The target is an HPt domain-containing protein from the Acinetobacter calcoaceticus/baumannii complex, and the sequence used here may be just one domain of it. The site is a mostly helical surface where many acidic side chains lie among a few nonpolar patches. The binder is a nanobody (VHH).

Target sequence: MYKDFIINQIESSIKNMEDALSLDSKFNQQRQLNETMHYAKGLVTGLGLANVIDLNEYKMYIEDISDQHSALLEKIASNVLGKV

Starting nanobody: EVQLVESGGGLVQPGGSLRLSCAASGFTFSDYAMSWVRQAPGKGLEWVSYITRFTGFTNYADSVKGRFTISRDNSKNTLYLQMNSLRAEDTASYYCARAVGGITGLDVWGQGTLVTVSS

A model of the two together, with the target as the first chain:
Amino acid sequence: MYKDFIINQIESSIKNMEDALSLDSKFNQQRQLNETMHYAKGLVTGLGLANVIDLNEYKMYIEDISDQHSALLEKIASNVLGKV
Amino acid sequence: EVQLVESGGGLVQPGGSLRLSCAASGFTFSDYAMSWVRQAPGKGLEWVSYITRFTGFTNYADSVKGRFTISRDNSKNTLYLQMNSLRAEDTASYYCARAVGGITGLDVWGQGTLVTVSS
């Protein structure tokens, strides 16, 4: 239950961010996306402060959360693609 | 010289499968999120899929969700797109692209690889 369980909890919290896309309006989608992002960052930060994950793991997860947030936010805004 | 080179495209029957590869060079691949984008003949660009840089969280356009799987191997500097249950409307040139700063820019693109789904 130790490291594998913790990793699964972190990864589930990040994956849950995409559930925002199932909501019925851009406003609700953005709100839910932000809430789930803050939850995931809070979880990772708490685990880092408790030394359950190290600084490198902390940075890795924070950056992935930011990447996923940016991608999902752009999908919600319908600005995903227009140019290259 | 930052480069992305796609491969694996070709002609396939409806219901078939293809696996696309994108070889990255000239930059630290593991520092970047990556996307697949496609362009059907005579049409605009359509974003297909996105993968985060480290642990590989993914998201997909609704039109491909459940059929396509994006993955990466940072140790090989390679991005992949597994395409299953292909349909005629998947016919397009497929490009891999590097995502930079924020979420709005794809700054390096490959040359594309053509996928034709036809009976």
């Amino acid at each position: 239950m130790y490291k594998d369980f913790i990793i699964n909890q972190i990864e589930s919290s990040i994956k849950n961010m995409e559930d925002a896309l199932s909501l019925d309006s851009k406003f609700n989608q953005q709100r839910q996306l932000n809430e789930t992002m803050h939850y995931a960052k809070g979880l990772v930060t708490g685990l880092g402060l408790a030394n359950v994950i190290d600084l490198n793991e902390y940075k890795m997860y924070i950056e992935d959360i930011s990447d996923q947030h940016s991608a999902l936010l752009e999908k919600i805004a319908s600005n995903v693609l227009g140019k290259v | 010289e930052v480069q992305l080179v796609e491969s694996g495209g070709g002609l396939v029957q409806p219901g078939g499968s293809l696996r696309l590869s994108c070889a990255a060079s000239g930059f630290t691949f593991s520092d970047y999120a990556m996307s697949w984008v496609r362009q059907a003949p005579g049409k605009g660009l359509e974003w297909v899929s996105y993968i985060t840089r480290f642990t590989g969280f993914t998201n997909y356009a609704d039109s491909v969700k459940g059929r396509f799987t994006i993955s990466r191997d940072n140790s090989k500097n390679t991005l992949y797109l597994q395409m299953n249950s292909l349909r005629a409307e998947d016919t397009a040139s497929y490009y891999c692209a590097r995502a930079v700063g924020g979420i709005t820019g794809l700054d390096v693109w490959g040359q594309g690889t053509l996928v034709t789904v036809s009976s």

Residues are numbered sequentially along each chain, without an antibody numbering scheme. All structures and changes in binding described here are computational predictions, and none has been observed experimentally.

In the starting design, CDR2 lies along the target stretch from M60 to L72. Binder T52 and T55 hydrogen-bond to target D64, R53 forms salt bridges with target E63 and D67, and F54 rests against target M60. Binder F57 reaches across to target E11 and I14. In CDR3, I103 and T104 meet the target around A71 and E74, while framework residues contact target K75 and the tail ending at V84. This design is the initial running best.

Trial 1 makes the substitutions T52E/F57L/I103H, and the predicted effect is negative. The variant has no reliable pose, so only the old contacts can guide an explanation. Binder T52 hydrogen-bonds to target D64 and sits beside D67, where a glutamate would probably be repelled. Leucine at 57 removes the ring lying on target E11 and I14, and histidine at 103 brings a polar group to target A71. Any of these could contribute, and the starting design stays.

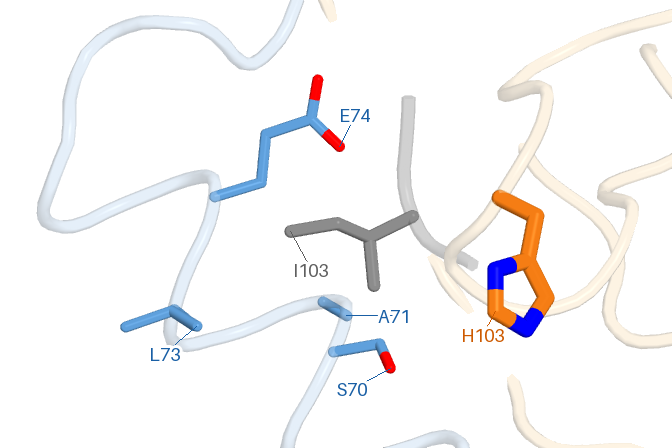
I103H near target S70, A71, L73 and E74, with the variant laid onto the earlier pose; in the close-ups the old side chain is gray, the new one orange and the target's residues blue. Throughout, dashed lines are the polar contacts of just the one model drawn; the text follows the consensus of the predictions, so the two can differ.

Trial 2 introduces T55Y/T58H/I103M, and predicted affinity rises sharply. Binder Y55 gives up the threonine's side-chain hydrogen bond to target D64 but keeps the backbone one, and it now lies against D64 as well as M60 and Y61. Binder H58 makes a backbone hydrogen bond to target Q68, which T58 only grazed. M103 retains the contacts with target A71 and E74, extends to K75 and adds a backbone hydrogen bond to E74. Binder F57 also gains contact with target D64. The larger side chains seem to fill out the interface, though this trial cannot divide the credit. All three substitutions carry forward in the new running best.

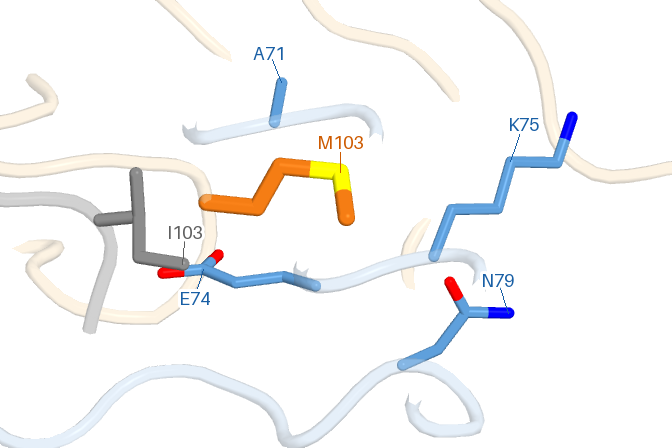
I103M beside target A71, E74, K75 and N79, with the old binder laid onto the new pose.

With F54L/G101S/M103I in trial 3, the nanobody is a much poorer predicted binder, and its placement becomes uncertain. Leucine replaces a ring that covers target M60, E63 and D64. Isoleucine restores the starting residue at 103, which did not reach target K75. Binder G101 hardly contacts target E74, but serine could restrict the shape of CDR3. These possibilities cannot be separated, and none of the substitutions is kept.

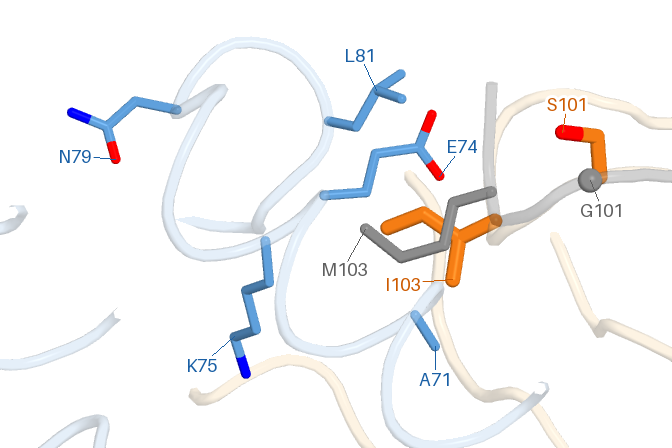
M103I and G101S with target A71, E74, K75, N79 and L81.

Trial 4 tests T52R alone, and predicted affinity falls steeply. Arginine might seem a natural partner for this acidic surface, yet no dependable pose emerges. Binder T52 is tucked against target D64, D67 and Q68 and hydrogen-bonds to D64. The likely problem is room, since a long side chain may not fit there whatever its charge. Threonine stays.

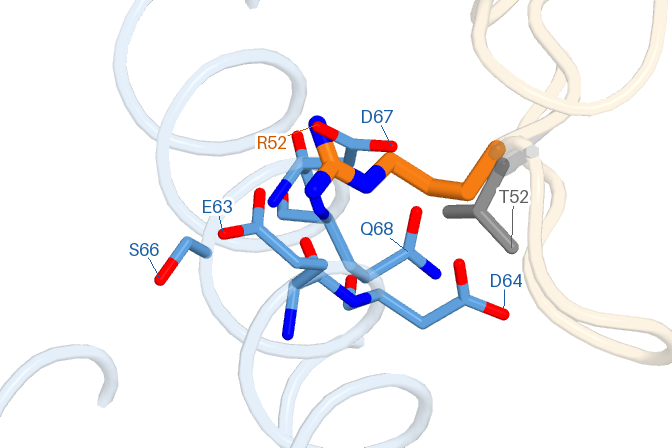
T52R among target E63, D64, S66, D67 and Q68, with the variant laid onto the earlier pose.

In trial 5, the F57V variant is predicted to bind far more weakly. Binder F57 spans target E11 and I14 on one side and D64 on the other. Valine is also hydrophobic but probably too short to bridge them, and the model no longer settles on a pose. Phenylalanine is retained.

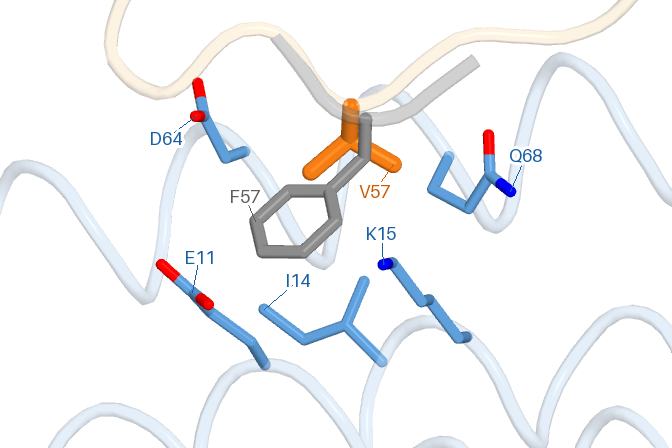
F57V with target E11, I14, K15, D64 and Q68.

Trial 6 combines Y55S/N59L/L106N, and predicted affinity is much lower. Binder S55 loses the contacts with target M60 and Y61 and only brushes D64. L59 cannot make the asparagine's hydrogen bond to target Q68, and it touches K75 in place of L72. N106 has no stable contact, although L106 had little to lose. The pose shifts, and binder F57 comes away from target E11, I14 and D64. New hydrogen bonds, from binder R53 to the backbone of target E63 and from the G56 backbone to target D64, apparently do not compensate. The running best is unchanged.

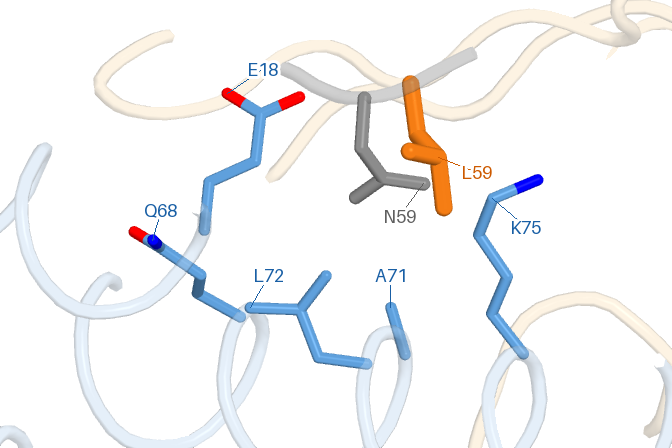
N59L with target E18, Q68, A71, L72 and K75.

Trial 7 makes the CDR1 substitution A33Y, and the predicted effect is strongly negative. Tyrosine does press against target D67, which alanine only skimmed, but its neighbors rearrange. Binder Y50 loses its hydrogen bond to the backbone of target D67 and engages Q68 instead, while binder H58 and N59 both lose their hydrogen bonds to Q68. The added bulk seems to disturb a polar network worth more than the new contact, so alanine stays.

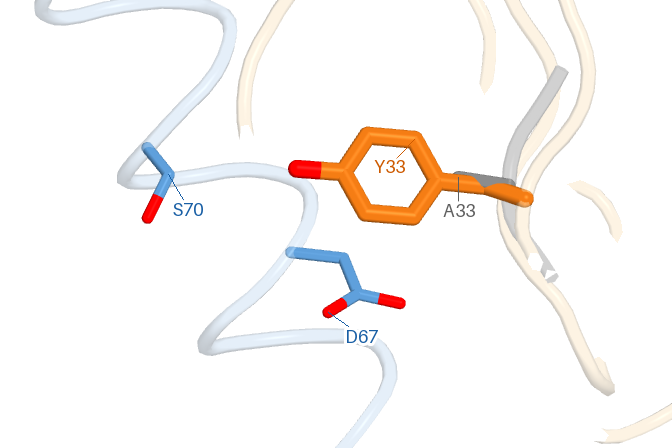
A33Y next to target D67 and S70.

For L106I in trial 8, predicted affinity is essentially unchanged. Leucine and isoleucine at this CDR3 position each make only glancing contact with target V84. Exchanging similar side chains at the rim of the interface appears to matter little, and the running best keeps L106.

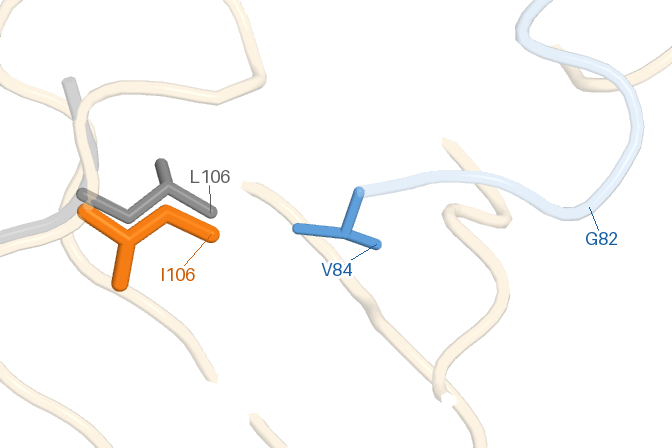
L106I near target G82 and V84.

Trial 9 tries D107V, which gives a far poorer predicted binder. Binder D107 has no persistent contact with the target, yet the variant cannot be placed with confidence. The contacts do not explain this result. An effect on the conformation of CDR3 is possible but unproven. The substitution is dropped.

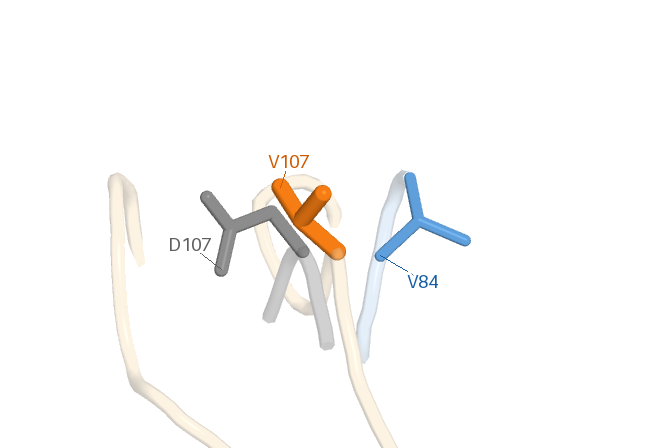
D107V and target V84, with the variant laid onto the earlier pose.

Trial 10 brings in T52V/Y55I/F57Y, and predicted affinity drops a long way, with no trustworthy pose. Valine keeps the shape of binder T52 but lacks the hydroxyl that bonds to target D64. Isoleucine removes the ring from target M60 and Y61, and tyrosine at 57 adds a hydroxyl to the ring that lies against target E11 and I14. Each could be costly, but none is tested separately here, and the running best stands.

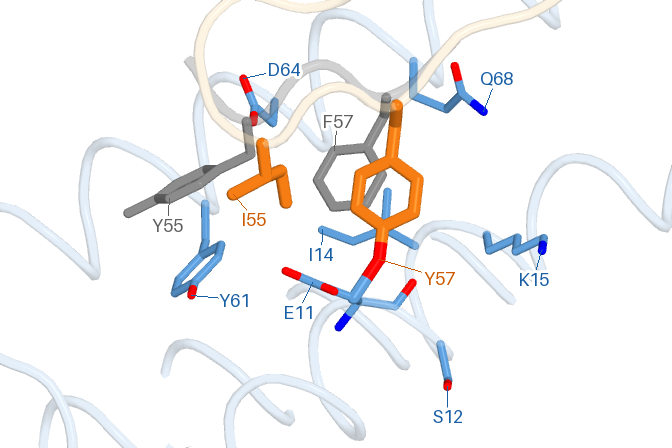
F57Y and Y55I with target E11, I14, K15, Y61, D64 and Q68.

The F57W variant of trial 11 is predicted to bind much more weakly. Tryptophan still lies on target E11 and I14 but loses the contact with D64, a modest change for so large an effect. Since the smaller valine also fares badly, position 57 seems to need a particular size and shape, beyond being hydrophobic or aromatic. F57 stays.

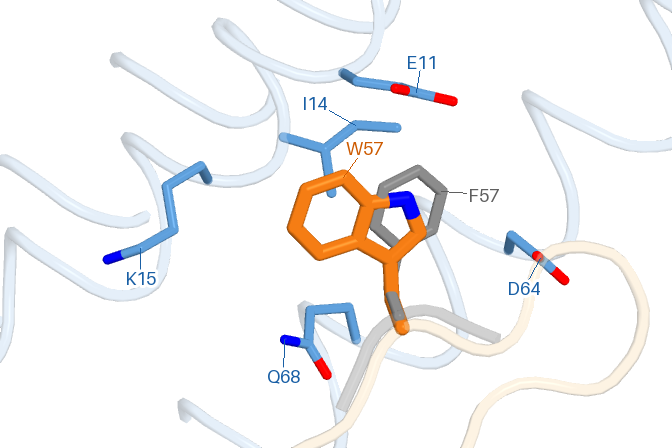
F57W with target E11, I14, K15, D64 and Q68.

In trial 12, Y55T restores the starting threonine, and predicted affinity is far lower. Binder Y55 lies across target M60, Y61 and D64, and without it the pose becomes unreliable. This isolates one substitution from trial 2 and shows that tyrosine matters in the running best, probably because its broad ring covers the patch more fully. Threonine did support a pose in the starting design, so the cost seems to depend on the surrounding sequence. Y55 is kept.

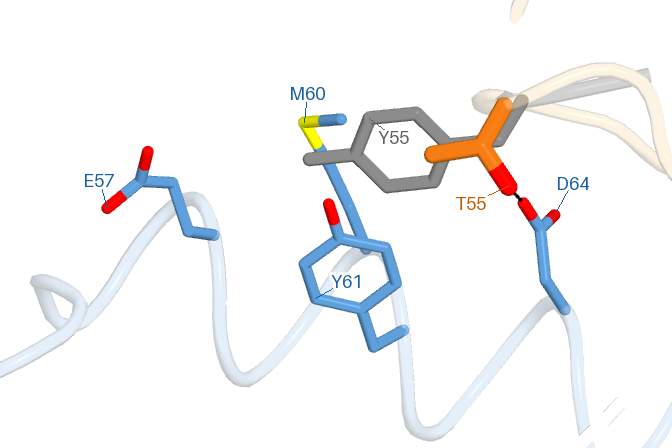
Y55T with target E57, M60, Y61 and D64.

Trial 13 applies F54L/Y55N/F57Y, with a large negative predicted effect and no well-defined pose. Binder F54 and Y55 both lose their rings over target M60, while the ring at 57 becomes more polar. The result is consistent with a need for aromatic cover at the tip of CDR2, but it cannot be assigned to one substitution. None carries forward.

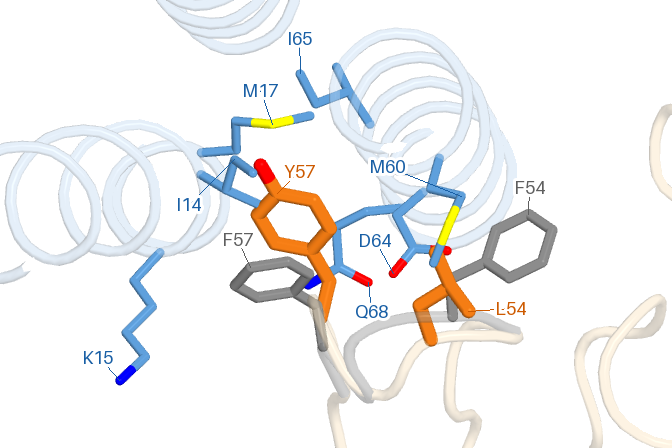
F57Y and F54L with target I14, K15, M60, D64 and Q68, the variant laid onto the earlier pose.

Trial 14 makes the substitution M103F, and predicted affinity is much higher. Binder F103 has the same partners as methionine, lying against target A71, E74 and K75 and keeping the backbone hydrogen bond to E74. Elsewhere, binder F54 stops packing against target D64. The contacts alone therefore do not account for the gain. A flat, rigid ring may fit better over the small alanine and the aliphatic parts of the glutamate and lysine. This variant becomes the running best.

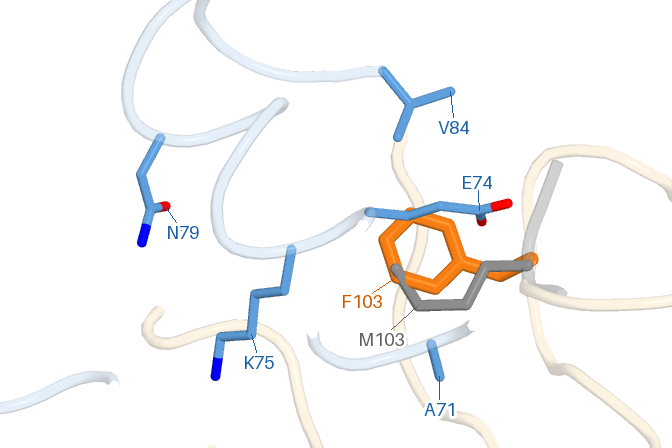
M103F with target A71, E74, K75, N79 and V84.

With F54G in trial 15, predicted affinity falls heavily and the pose is no longer dependable. Binder F54 rests on target M60 and E63, and its backbone hydrogen-bonds to D64. Glycine removes the side-chain packing and may also loosen the loop that presents that backbone. Phenylalanine stays.

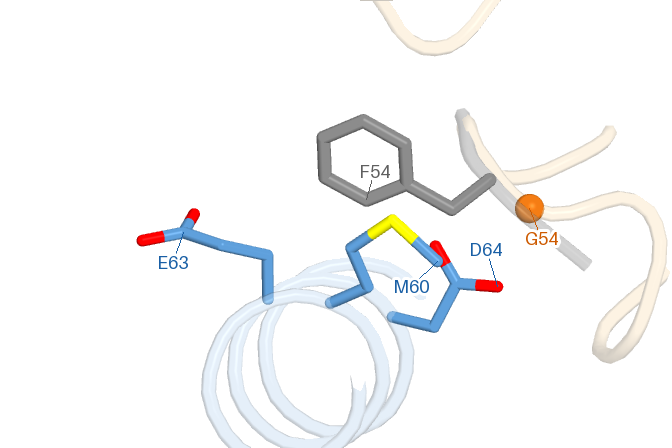
F54G with target M60, E63 and D64, the variant laid onto the earlier pose.

Trial 16 combines T52S/Y55T/H58T, and the result is a much poorer predicted binder, again without a reliable pose. Serine keeps a hydroxyl at 52 but loses a methyl group beside target D64, D67 and Q68. Threonine at 58 returns to a residue that originally made no hydrogen bond to target Q68. Y55T was very costly by itself in trial 12 and may be enough to explain the result, so little can be concluded about the other two. The substitutions are discarded.

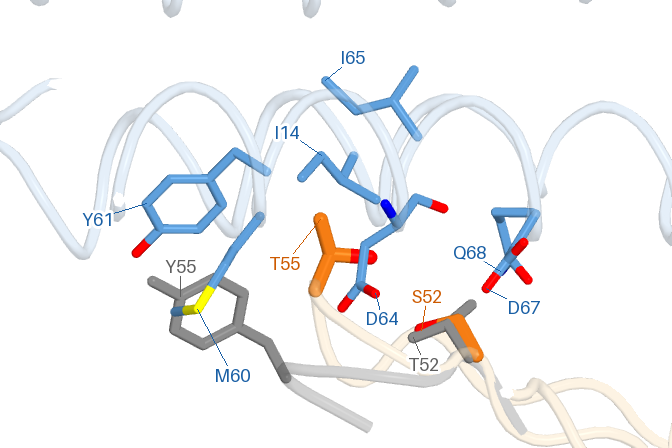
Y55T and T52S with target M60, Y61, D64, D67 and Q68, the variant laid onto the earlier pose.

The overall best is the design from trial 14, which differs from the start by T55Y/T58H/I103F. It is predicted to bind far more tightly than the starting nanobody, and its interface is modelled with confidence.

Final nanobody: EVQLVESGGGLVQPGGSLRLSCAASGFTFSDYAMSWVRQAPGKGLEWVSYITRFYGFHNYADSVKGRFTISRDNSKNTLYLQMNSLRAEDTASYYCARAVGGFTGLDVWGQGTLVTVSS

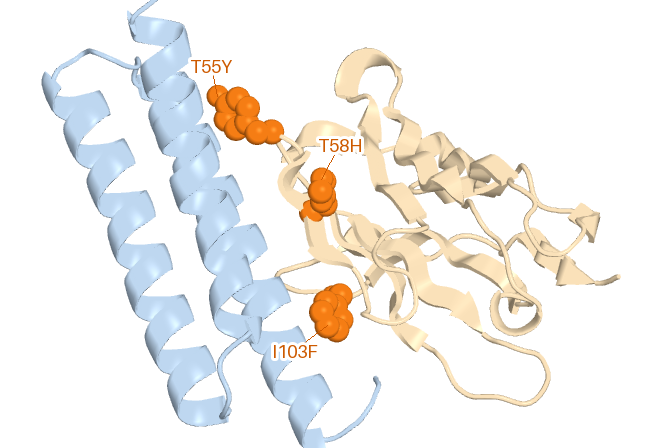
The whole final complex, with the target pale blue, the binder pale orange and the side chains that differ from the start as orange spheres.

For this target, the predictions favor a binder that surrounds a polar core with well-fitted aromatic rings. In the core, a compact threonine at binder position 52 hydrogen-bonds to target D64, and R53 pairs with target E63 and D67. Binder Y50 bonds to the backbone of target D67, while N59 and the backbone of H58 hold Q68, although the value of the histidine side chain is not isolated. Framework D62 and K65 add salt bridges to target K75 and E18, and T104 hydrogen-bonds to target E74.

The rings have the clearest support from single substitutions. The predictions favor phenylalanine at binder position 54 over target M60 and E63, tyrosine at 55 over M60, Y61 and D64, phenylalanine at 57 against E11, I14, K15 and D64, and phenylalanine at 103 over A71, E74 and K75. They argue against shrinking the CDR2 rings, enlarging 57 to tryptophan, or crowding the core with arginine at 52 or tyrosine at 33. Binder position 106 accepts leucine or isoleucine, whereas the predictions favor keeping D107 even though it makes no lasting contact with the target.